The site on this S-adenosyl-L-methionine-dependent methyltransferase from Plectosphaerellaceae posed a mixed chemical problem. A binder had to cover a broad surface of methionines, leucines and aromatic rings while also accommodating the charged and polar groups around it. Everything here comes from modeled structures, so each effect on binding is a prediction, not a measurement.

Target sequence: MLIHTWICSVRSRLVVGGDLLRSRRTQILVSMLGDQLPEAELILGNDLSPIQPSWSPPNVKFIVDDIEQDWVESQTYDYIHCRYMAGSIKDWPRLFKQIYDNLSPGGYVEFRESDNVLESEDGTLKDDNAIVKMMAGLMDACDKIGRNVNPAPSFEGWAEEAGFENVVKQVFKLPVGTWAKDKRLKECGLYAQQNFLEGVQGFTAQLFTGFLNVGVRAAARDNTVHALFNVVVVTAQKPGKGE

Starting 72-residue minibinder: MKFELAGGLEMSVEFSDDRLKVAFELNGFSEEFDVSLDNDKVTPFEIGALIFMLFRQFLMHYLEDRLRRRFN

Backbone model:
């Protein structure tokens, strides 16, 4: 049974179809999944990007579609996977209901999102940290234009309201900066740190000069602050026929 | 409109008909976003905040792609 593997997920925003997988840009990844799951009836990749591969396995299909529009397909899916769509989705409760309506009984949905509220386990990340203040201000600005850019904390409630059962949340804590001793976490933390620095540099110069300041850059470089960000995975199941 | 940012990151931004189209590219990895802004008035700061958050989504995809390649 392969419906919850990986999606791998890495590049997919939505997985739609039988043993459904979706990939963004990842013709290679989704094609590899089609090769590894030849018995899946359909692996559907859905992305707003027009770039599609020139070749794919017989059971892999790519479409360019807006998942917030009404889903008009007549078939239902056994597994739907959505990842890193914060900012792109306007009405999250409606998306949960549409997914529910398009799953077969006993089918699963999986959401993966970054929680944009940073934390630390040892108190080194203080409430007055410049990144904490910056992130709070950016999320507030997006809320004012009707865009929830931190939906992960609400996923469980929206799943329950849509009628899902067996709602399970998993949290994967990832470092910001190179303070972790583990080689994989140190590398992850370096990339996360560079992501903040590049965002501050690029957008400070061009879009947000009054909001972002030198203190944010200094805070982003400070490896004595053991900052973590959370990747939140929520899985939920549509009730089966007998339930 | 195109921007070359630090670290080889490229960004393009287009705003018309209350739609925001943003594309990012870094080291051969690219992603595009196309979002509707249904509000009557949107300030430059609010647009910039949304673009920054979309950049965070791009970077999460990029990070996962890099880690998967290293550990597969």
């Amino acid at each position: 049974m392969l419906i919850h593997t990986w999606i791998c997920s890495v590049r997919s925003r939505l997985v739609v179809g039988g043993d459904l997988l979706r990939s963004r840009r990842t013709q290679i990844l989704v094609s590899m999944l089609g090769d590894q799951l030849p018995e899946a009836e359909l692996i559907l990749g859905n992305d707003l990007s027009p770039i599609q591969p020139s070749w794919s396995p017989p059971n892999v299909k790519f479409i360019v579609d807006d998942i917030e529009q009404d889903w008009v397909e007549s078939q239902t899916y056994d597994y739907i996977h959505c990842r890193y769509m914060a900012g792109s989705i306007k009405d999250w409760p409606r998306l949960f209901k549409q997914i529910y309506d398009n799953l077969s009984p006993g089918g699963y949905v999986e959401f993966r999102e970054s929680d944009n509220v940073l934390e630390s386990e040892d108190g080194t990340l203080k409430d007055d940290n410049a990144i904490v203040k910056m992130m709070a201000g950016l999320m507030d600005a997006c809320d004012k234009i009707g865009r929830n850019v931190n939906p992960a904390p609400s996923f469980e409630g929206w799943a329950e309201e849509a009628g899902f059962e067996n709602v399970v949340k998993q949290v994967f804590k990832l470092p910001v900066g190179t303070w972790a001793k583990d080689k994989r976490l140190k590398e992850c933390g370096l990339y996360a740190q560079q992501n903040f620095l590049e965002g501050v540099q690029g957008f400070t110069a061009q879009l947000f000069t009054g909001f972002l300041n030198v203190g944010v850059r200094a805070a982003a470089r400070d490896n004595t602050v053991h900052a973590l960000f959370n990747v939140v995975v929520v899985t939920a199941q549509k009730p089966g026929k007998g339930e | 409109m195109k921007f070359e940012l630090a670290g080889g990151l490229e960004m393009s931004v287009e705003f018309s008909d209350d739609r925001l189209k943003v594309a990012f590219e870094l080291n051969g990895f690219s992603e595009e976003f196309d979002v509707s802004l249904d509000n009557d008035k949107v300030t430059p700061f609010e647009i910039g905040a949304l673009i920054f958050m979309l950049f965070r989504q791009f970077l999460m995809h990029y990070l996962e792609d890099r880690l998967r390649r290293r550990f597969n």

The binder laid its helix along the site, with strands covering one flank. On that helix, F52 and M53 met the hydrophobic surface around target L138, while E64 paired with target R83 and R112. Each candidate was made from the running best, initially this design, and compared with it.

## Candidate 1: F52I+D65S

F52I+D65S reduced predicted binding. Binder F52 had packed against target M134, L138, G199 and F203, whereas D65 had no consistent partner. The variant could not be placed with confidence, leaving no new contacts to interpret. Losing the broad ring was the likelier cause, though the changes were not separated.

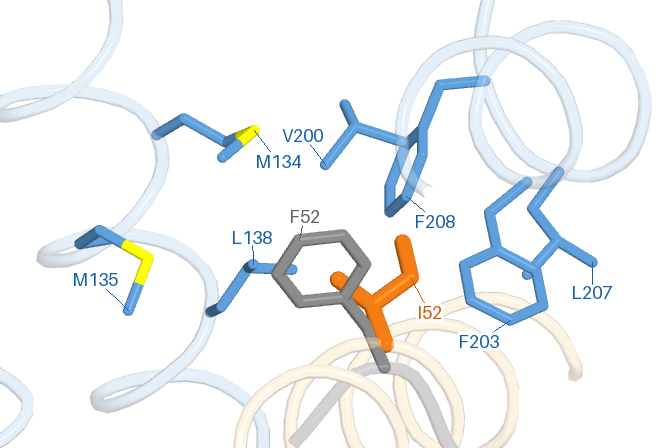
F52I near target M134, L138 and F203, with the old side chain gray, the new one orange and target residues blue. Dashes in these pictures mark polar contacts in a single prediction; the text counts only contacts that most of the models share.

## Candidate 2: L26R

With L26R, predicted binding was essentially unchanged. The leucine, on the binder's third strand, had made no lasting contact; arginine formed a hydrogen bond to target N195 and a salt bridge with E198. Such pairs may only just repay the cost of displacing water. The change was not kept.

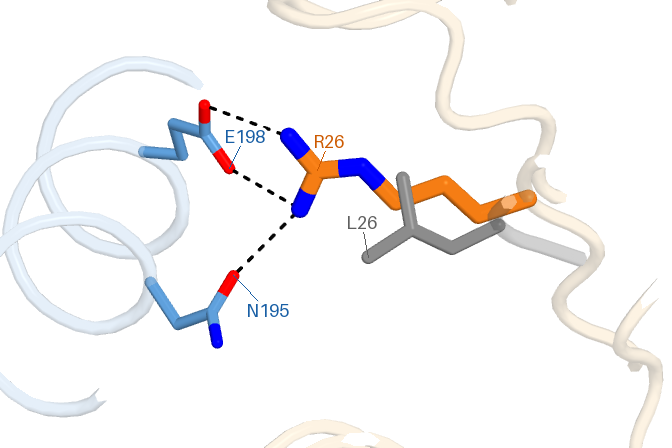
L26R with target N195 and E198.

## Candidate 3: F52V+R70N

F52V+R70N came out behind in the prediction, with no reliable pose. Valine offered much less surface than the F52 ring, and asparagine lacked the charge with which binder R70 had paired with target E187. Either could have mattered, but this was another setback involving a smaller, branched residue at 52.

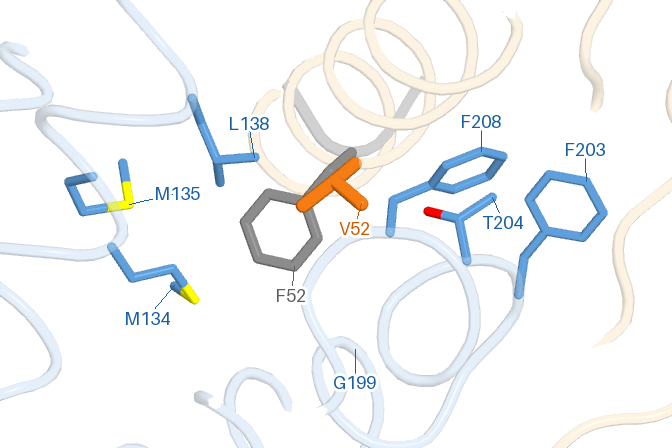
F52V amid target M134, L138, G199 and F203.

## Candidate 4: E32V

E32V improved predicted binding and became the running best. On the binder's fourth strand, the glutamate had only grazed target S49, and valine found no steady partner. Elsewhere, binder R56 gained packing on target M135 and binder Y62 on target Y191, while binder M60 lost target S114. The local contacts did not explain the gain; valine's preference for strands may have helped the fold.

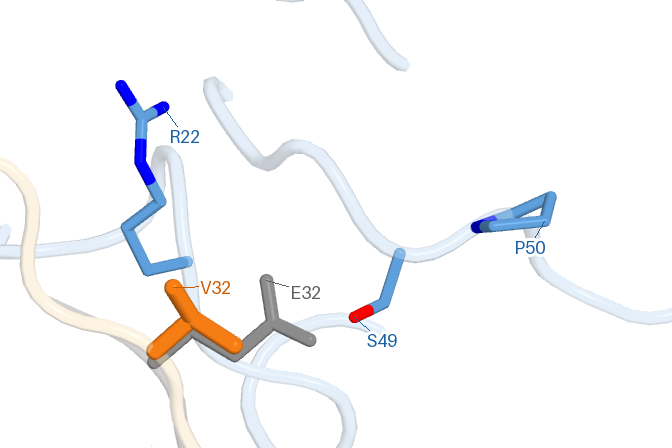
E32V near target R22, S49 and P50.

## Candidate 5: F29Q+M53S

F29Q+M53S was far less likely to bind, by the model. Binder Q29 preserved the phenylalanine's packing on target R25 and added a hydrogen bond. In the helix, however, M53 had reached target M135, M139 and V149, and serine retained only V149. Binder Q57 also lost hydrogen bonds to target E113 and the Y84 backbone. An underfilled hydrophobic pocket at 53 seemed the best explanation, although that change was not tested alone.

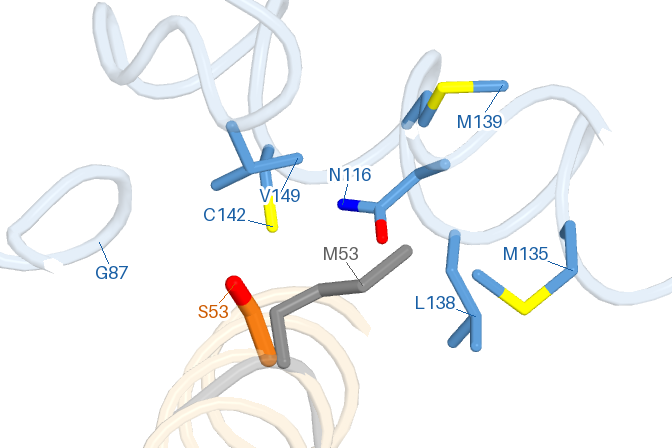
M53S with target M135, M139 and V149.

## Candidate 6: Y62W+E64R

Predicted binding fell sharply with Y62W+E64R, and no trustworthy pose emerged. Binder Y62 had rested on target Y191, while E64 had formed salt bridges with target R83 and R112 and a hydrogen bond to Y84. Reversing that charge would plausibly turn attraction into repulsion, though the bulkier tryptophan may also have contributed.

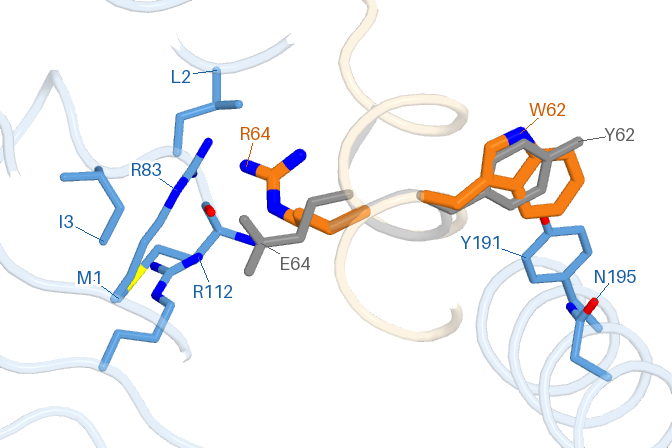
Y62W+E64R laid onto the earlier design's pose, near target R83, R112 and Y191.

## Candidate 7: E31L+L59M

E31L+L59M came out ahead in the prediction and was carried forward. Position 31, on the binder's fourth strand, went from no stable contact to brushing target F62. In the helix, M59 packed on target N195 as leucine had. The pose shifted, restoring binder M60 against target S114 and separating binder Y62 from target Y191. Flexible methionine may have eased the fit, but the contacts singled out neither change.

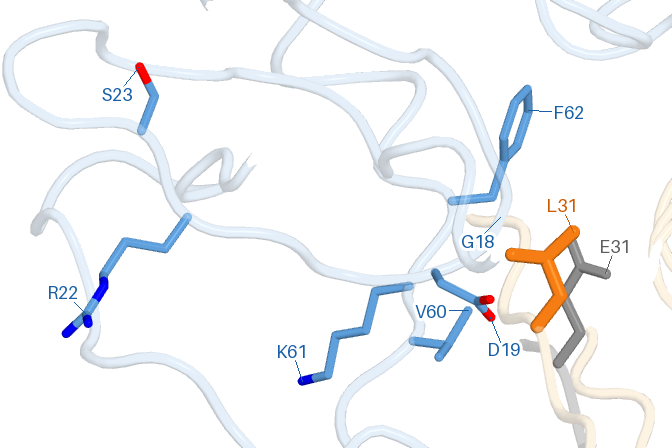
E31L near target R22, K61 and F62.

## Candidate 8: L67M

L67M left predicted binding about where it was. Both side chains, late in the binder helix, packed on target C188, and binder F71 gained a contact with target E187. Either hydrophobic residue seemed adequate, and leucine stayed.

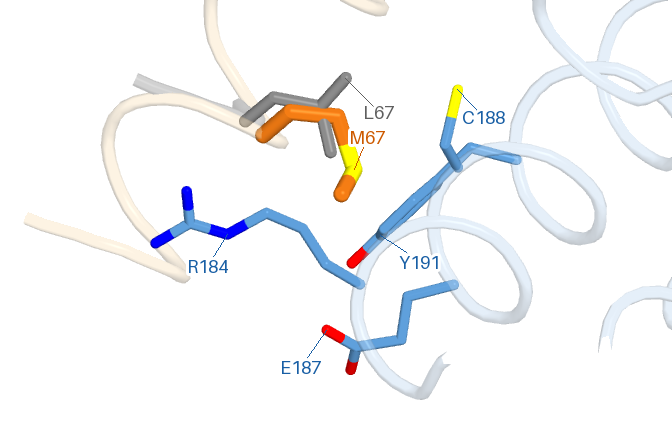
L67M beside target C188, E187 and Y191.

## Candidate 9: L31Q

By the model, L31Q was about as likely to bind as the running best. Glutamine traded a glancing contact with target F62 for packing on target L20. L31 was retained, but its hydrophobicity appeared dispensable, suggesting that the earlier gain came from removing the glutamate, introducing M59, or both.

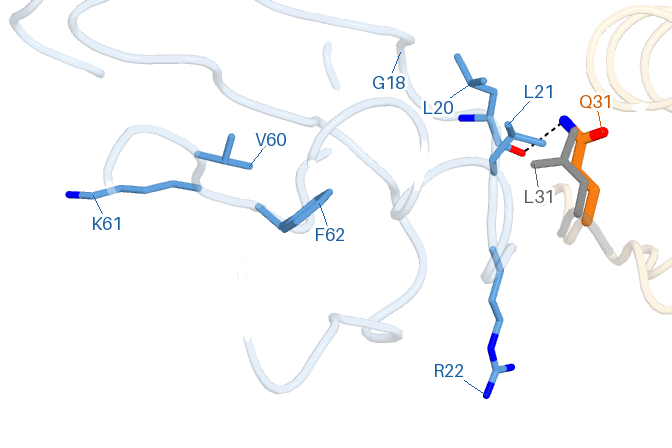
L31Q near target L20 and F62.

## Candidate 10: F55Y+Q57M

F55Y+Q57M made no clear difference to predicted binding and was set aside. Binder Y55 kept the ring's packing on target G199 and F203 and added a hydrogen bond to the N195 backbone. Binder M57 still packed on target Y84 and A86 but lacked glutamine's hydrogen bonds to E113 and the A86 backbone. The effects may have canceled, or both may have been small.

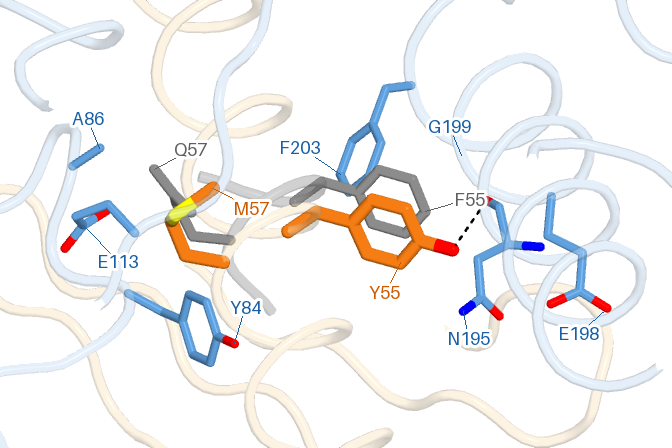
F55Y+Q57M with target Y84, A86, E113, N195 and F203.

## Candidate 11: A6P+G48A

The prediction for A6P+G48A was level with the running best, so neither change was kept. On the binder's first strand, position 6 moved from target E198 and Q201 to Q201 and G202. In the helix, G48 had scarcely reached target F208, whereas alanine packed on both L207 and F208. There was apparently room for a methyl group, without a net benefit in this pairing.

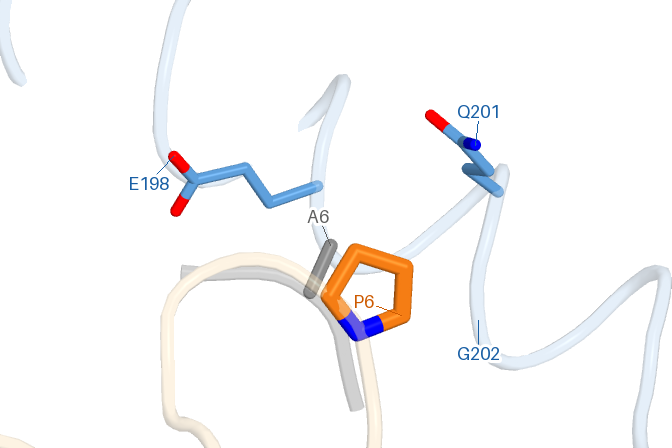
A6P against target E198, Q201 and G202.

## Candidate 12: F71D

Predicted binding held steady with F71D, which was not adopted. The phenylalanine at the end of the binder helix had lain against target R184; aspartate made no persistent contact, despite its complementary charge. This terminal packing probably contributed little.

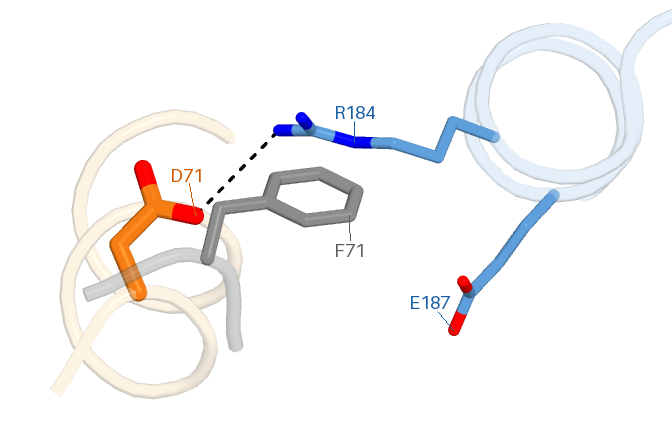
F71D near target R184 and E187.

## Candidate 13: I51M+R70K

I51M+R70K came out neither ahead nor behind in the prediction, and the running best stood. Binder M51 kept isoleucine's contact with target F203 but lost L207. Binder K70 preserved the salt bridge to target E187, suggesting that either basic side chain could serve there.

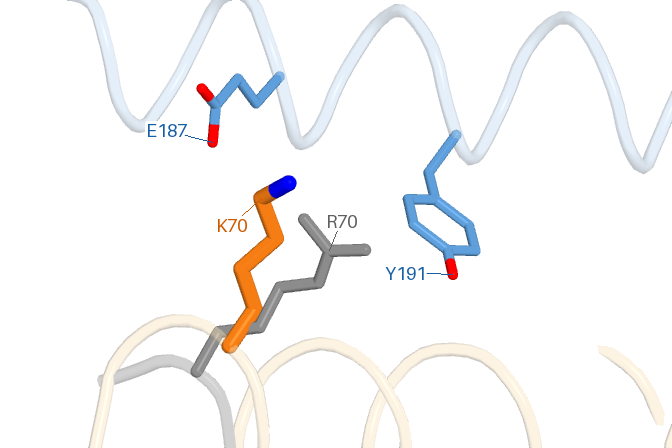
R70K with target E187 and Y191.

## Candidate 14: R68T

R68T left predicted binding effectively unchanged. Binder R68 had sat close to the like charge of target R83; threonine removed that juxtaposition and just touched target L29. Binder D65 also gained a salt bridge with target R25. Any repulsion had presumably been mild, and R68 remained.

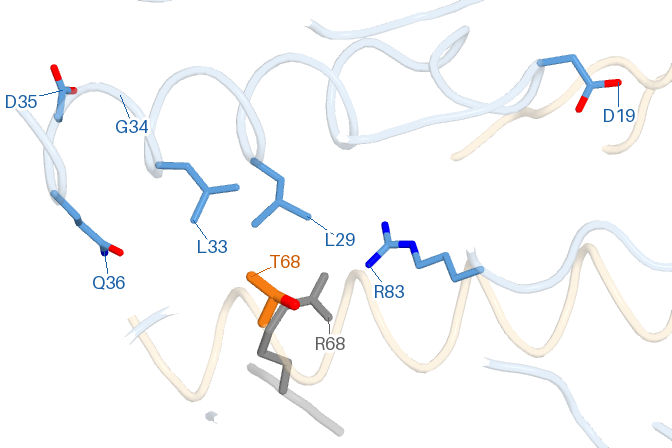
R68T near target L29 and R83.

## Candidate 15: F58W+D65E

F58W+D65E was more likely to bind, by the model, and became the running best. Neither helix position contacted the target consistently, before or after, but the pose shifted. Binder L9 gained target E198, and binder R56 exchanged target M135 for packing on F229 and a hydrogen bond to S114. Binder M60 lost target F229, and binder Q57 lost its bond to the target A86 backbone. The benefit was probably indirect, perhaps through tryptophan's packing within the binder or glutamate's greater helix preference.

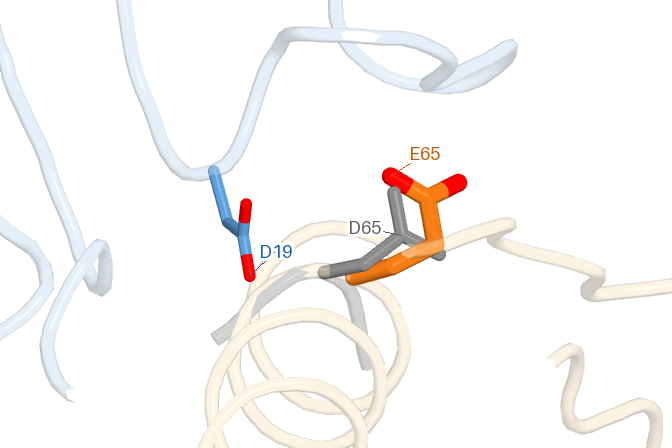
D65E near target D19.

## Candidate 16: V35I+M60F

Predicted binding was reduced by V35I+M60F, and both changes were dropped. On the binder's fourth strand, isoleucine kept valine's contact with target S88 and added R147. Binder F60 kept methionine's contacts with target Y84, S114 and L174 and added F229. Yet binder L9, F45 and M59 lost target E198, L138 and F196, respectively. The extra bulk at either position may have disturbed the fit elsewhere.

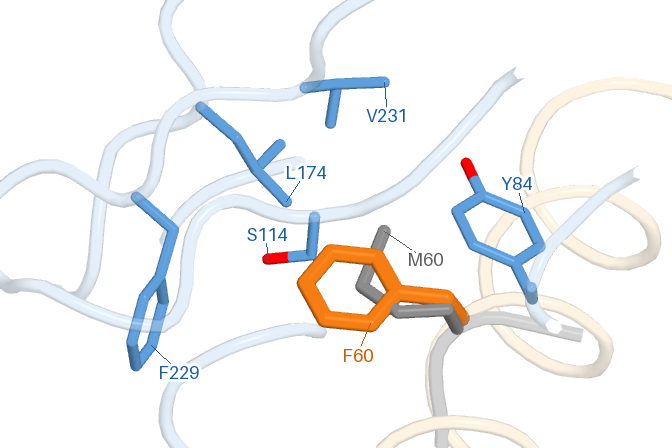
M60F among target Y84, S114, L174 and F229.

## Candidate 17: G48A+R66Q

With G48A+R66Q, predicted binding showed no real change, and the running best was retained. Binder A48 again turned glycine's marginal contacts into packing on target L207 and F208. Binder Q66 stayed against target Y191, as arginine had, and added a hydrogen bond to N195. The charge at 66 therefore seemed unnecessary, at least alongside A48.

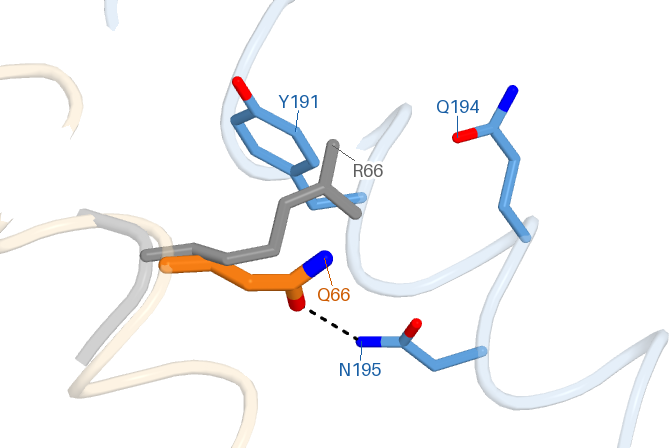
R66Q with target Y191 and N195.

## What this target wants from a binder

The overall best was candidate 15, carrying E31L+E32V+F58W+L59M+D65E. It came out far ahead of the start in the prediction, with a confidently modeled interface.

Final sequence: MKFELAGGLEMSVEFSDDRLKVAFELNGFSLVFDVSLDNDKVTPFEIGALIFMLFRQWMMHYLEERLRRRFN

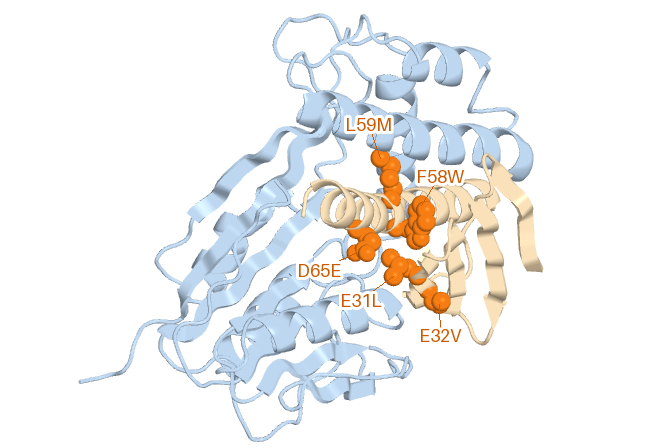
The final complex, with the target pale blue, the binder pale orange and side chains that differ from the start as orange spheres.

The predictions favored a helix with a well-filled hydrophobic face: a large aromatic at binder 52 against target M134, L138 and F203, and a long nonpolar side chain at 53 reaching target M135 and M139. Binder F45, L50 and F55 extended that surface, and methionines at 59 and 60 fitted near target F196 and Y84, respectively. Among the polar contacts, the favored designs kept an acid at binder 64 facing target R83 and R112, R56 bonded to target S114 and N116, and a basic residue at 70 opposite target E187.

The predictions argued against shrinking binder 52 or 53, reversing the charge at 64, or enlarging 35 and 60 together, although all these lessons came from paired changes. Extra polar contacts at the margins brought no clear predicted gain. The improvements instead kept the central side chains and mostly altered residues with little direct contact, favoring valine at 32, an uncharged residue at 31 alongside M59, and W58 together with E65.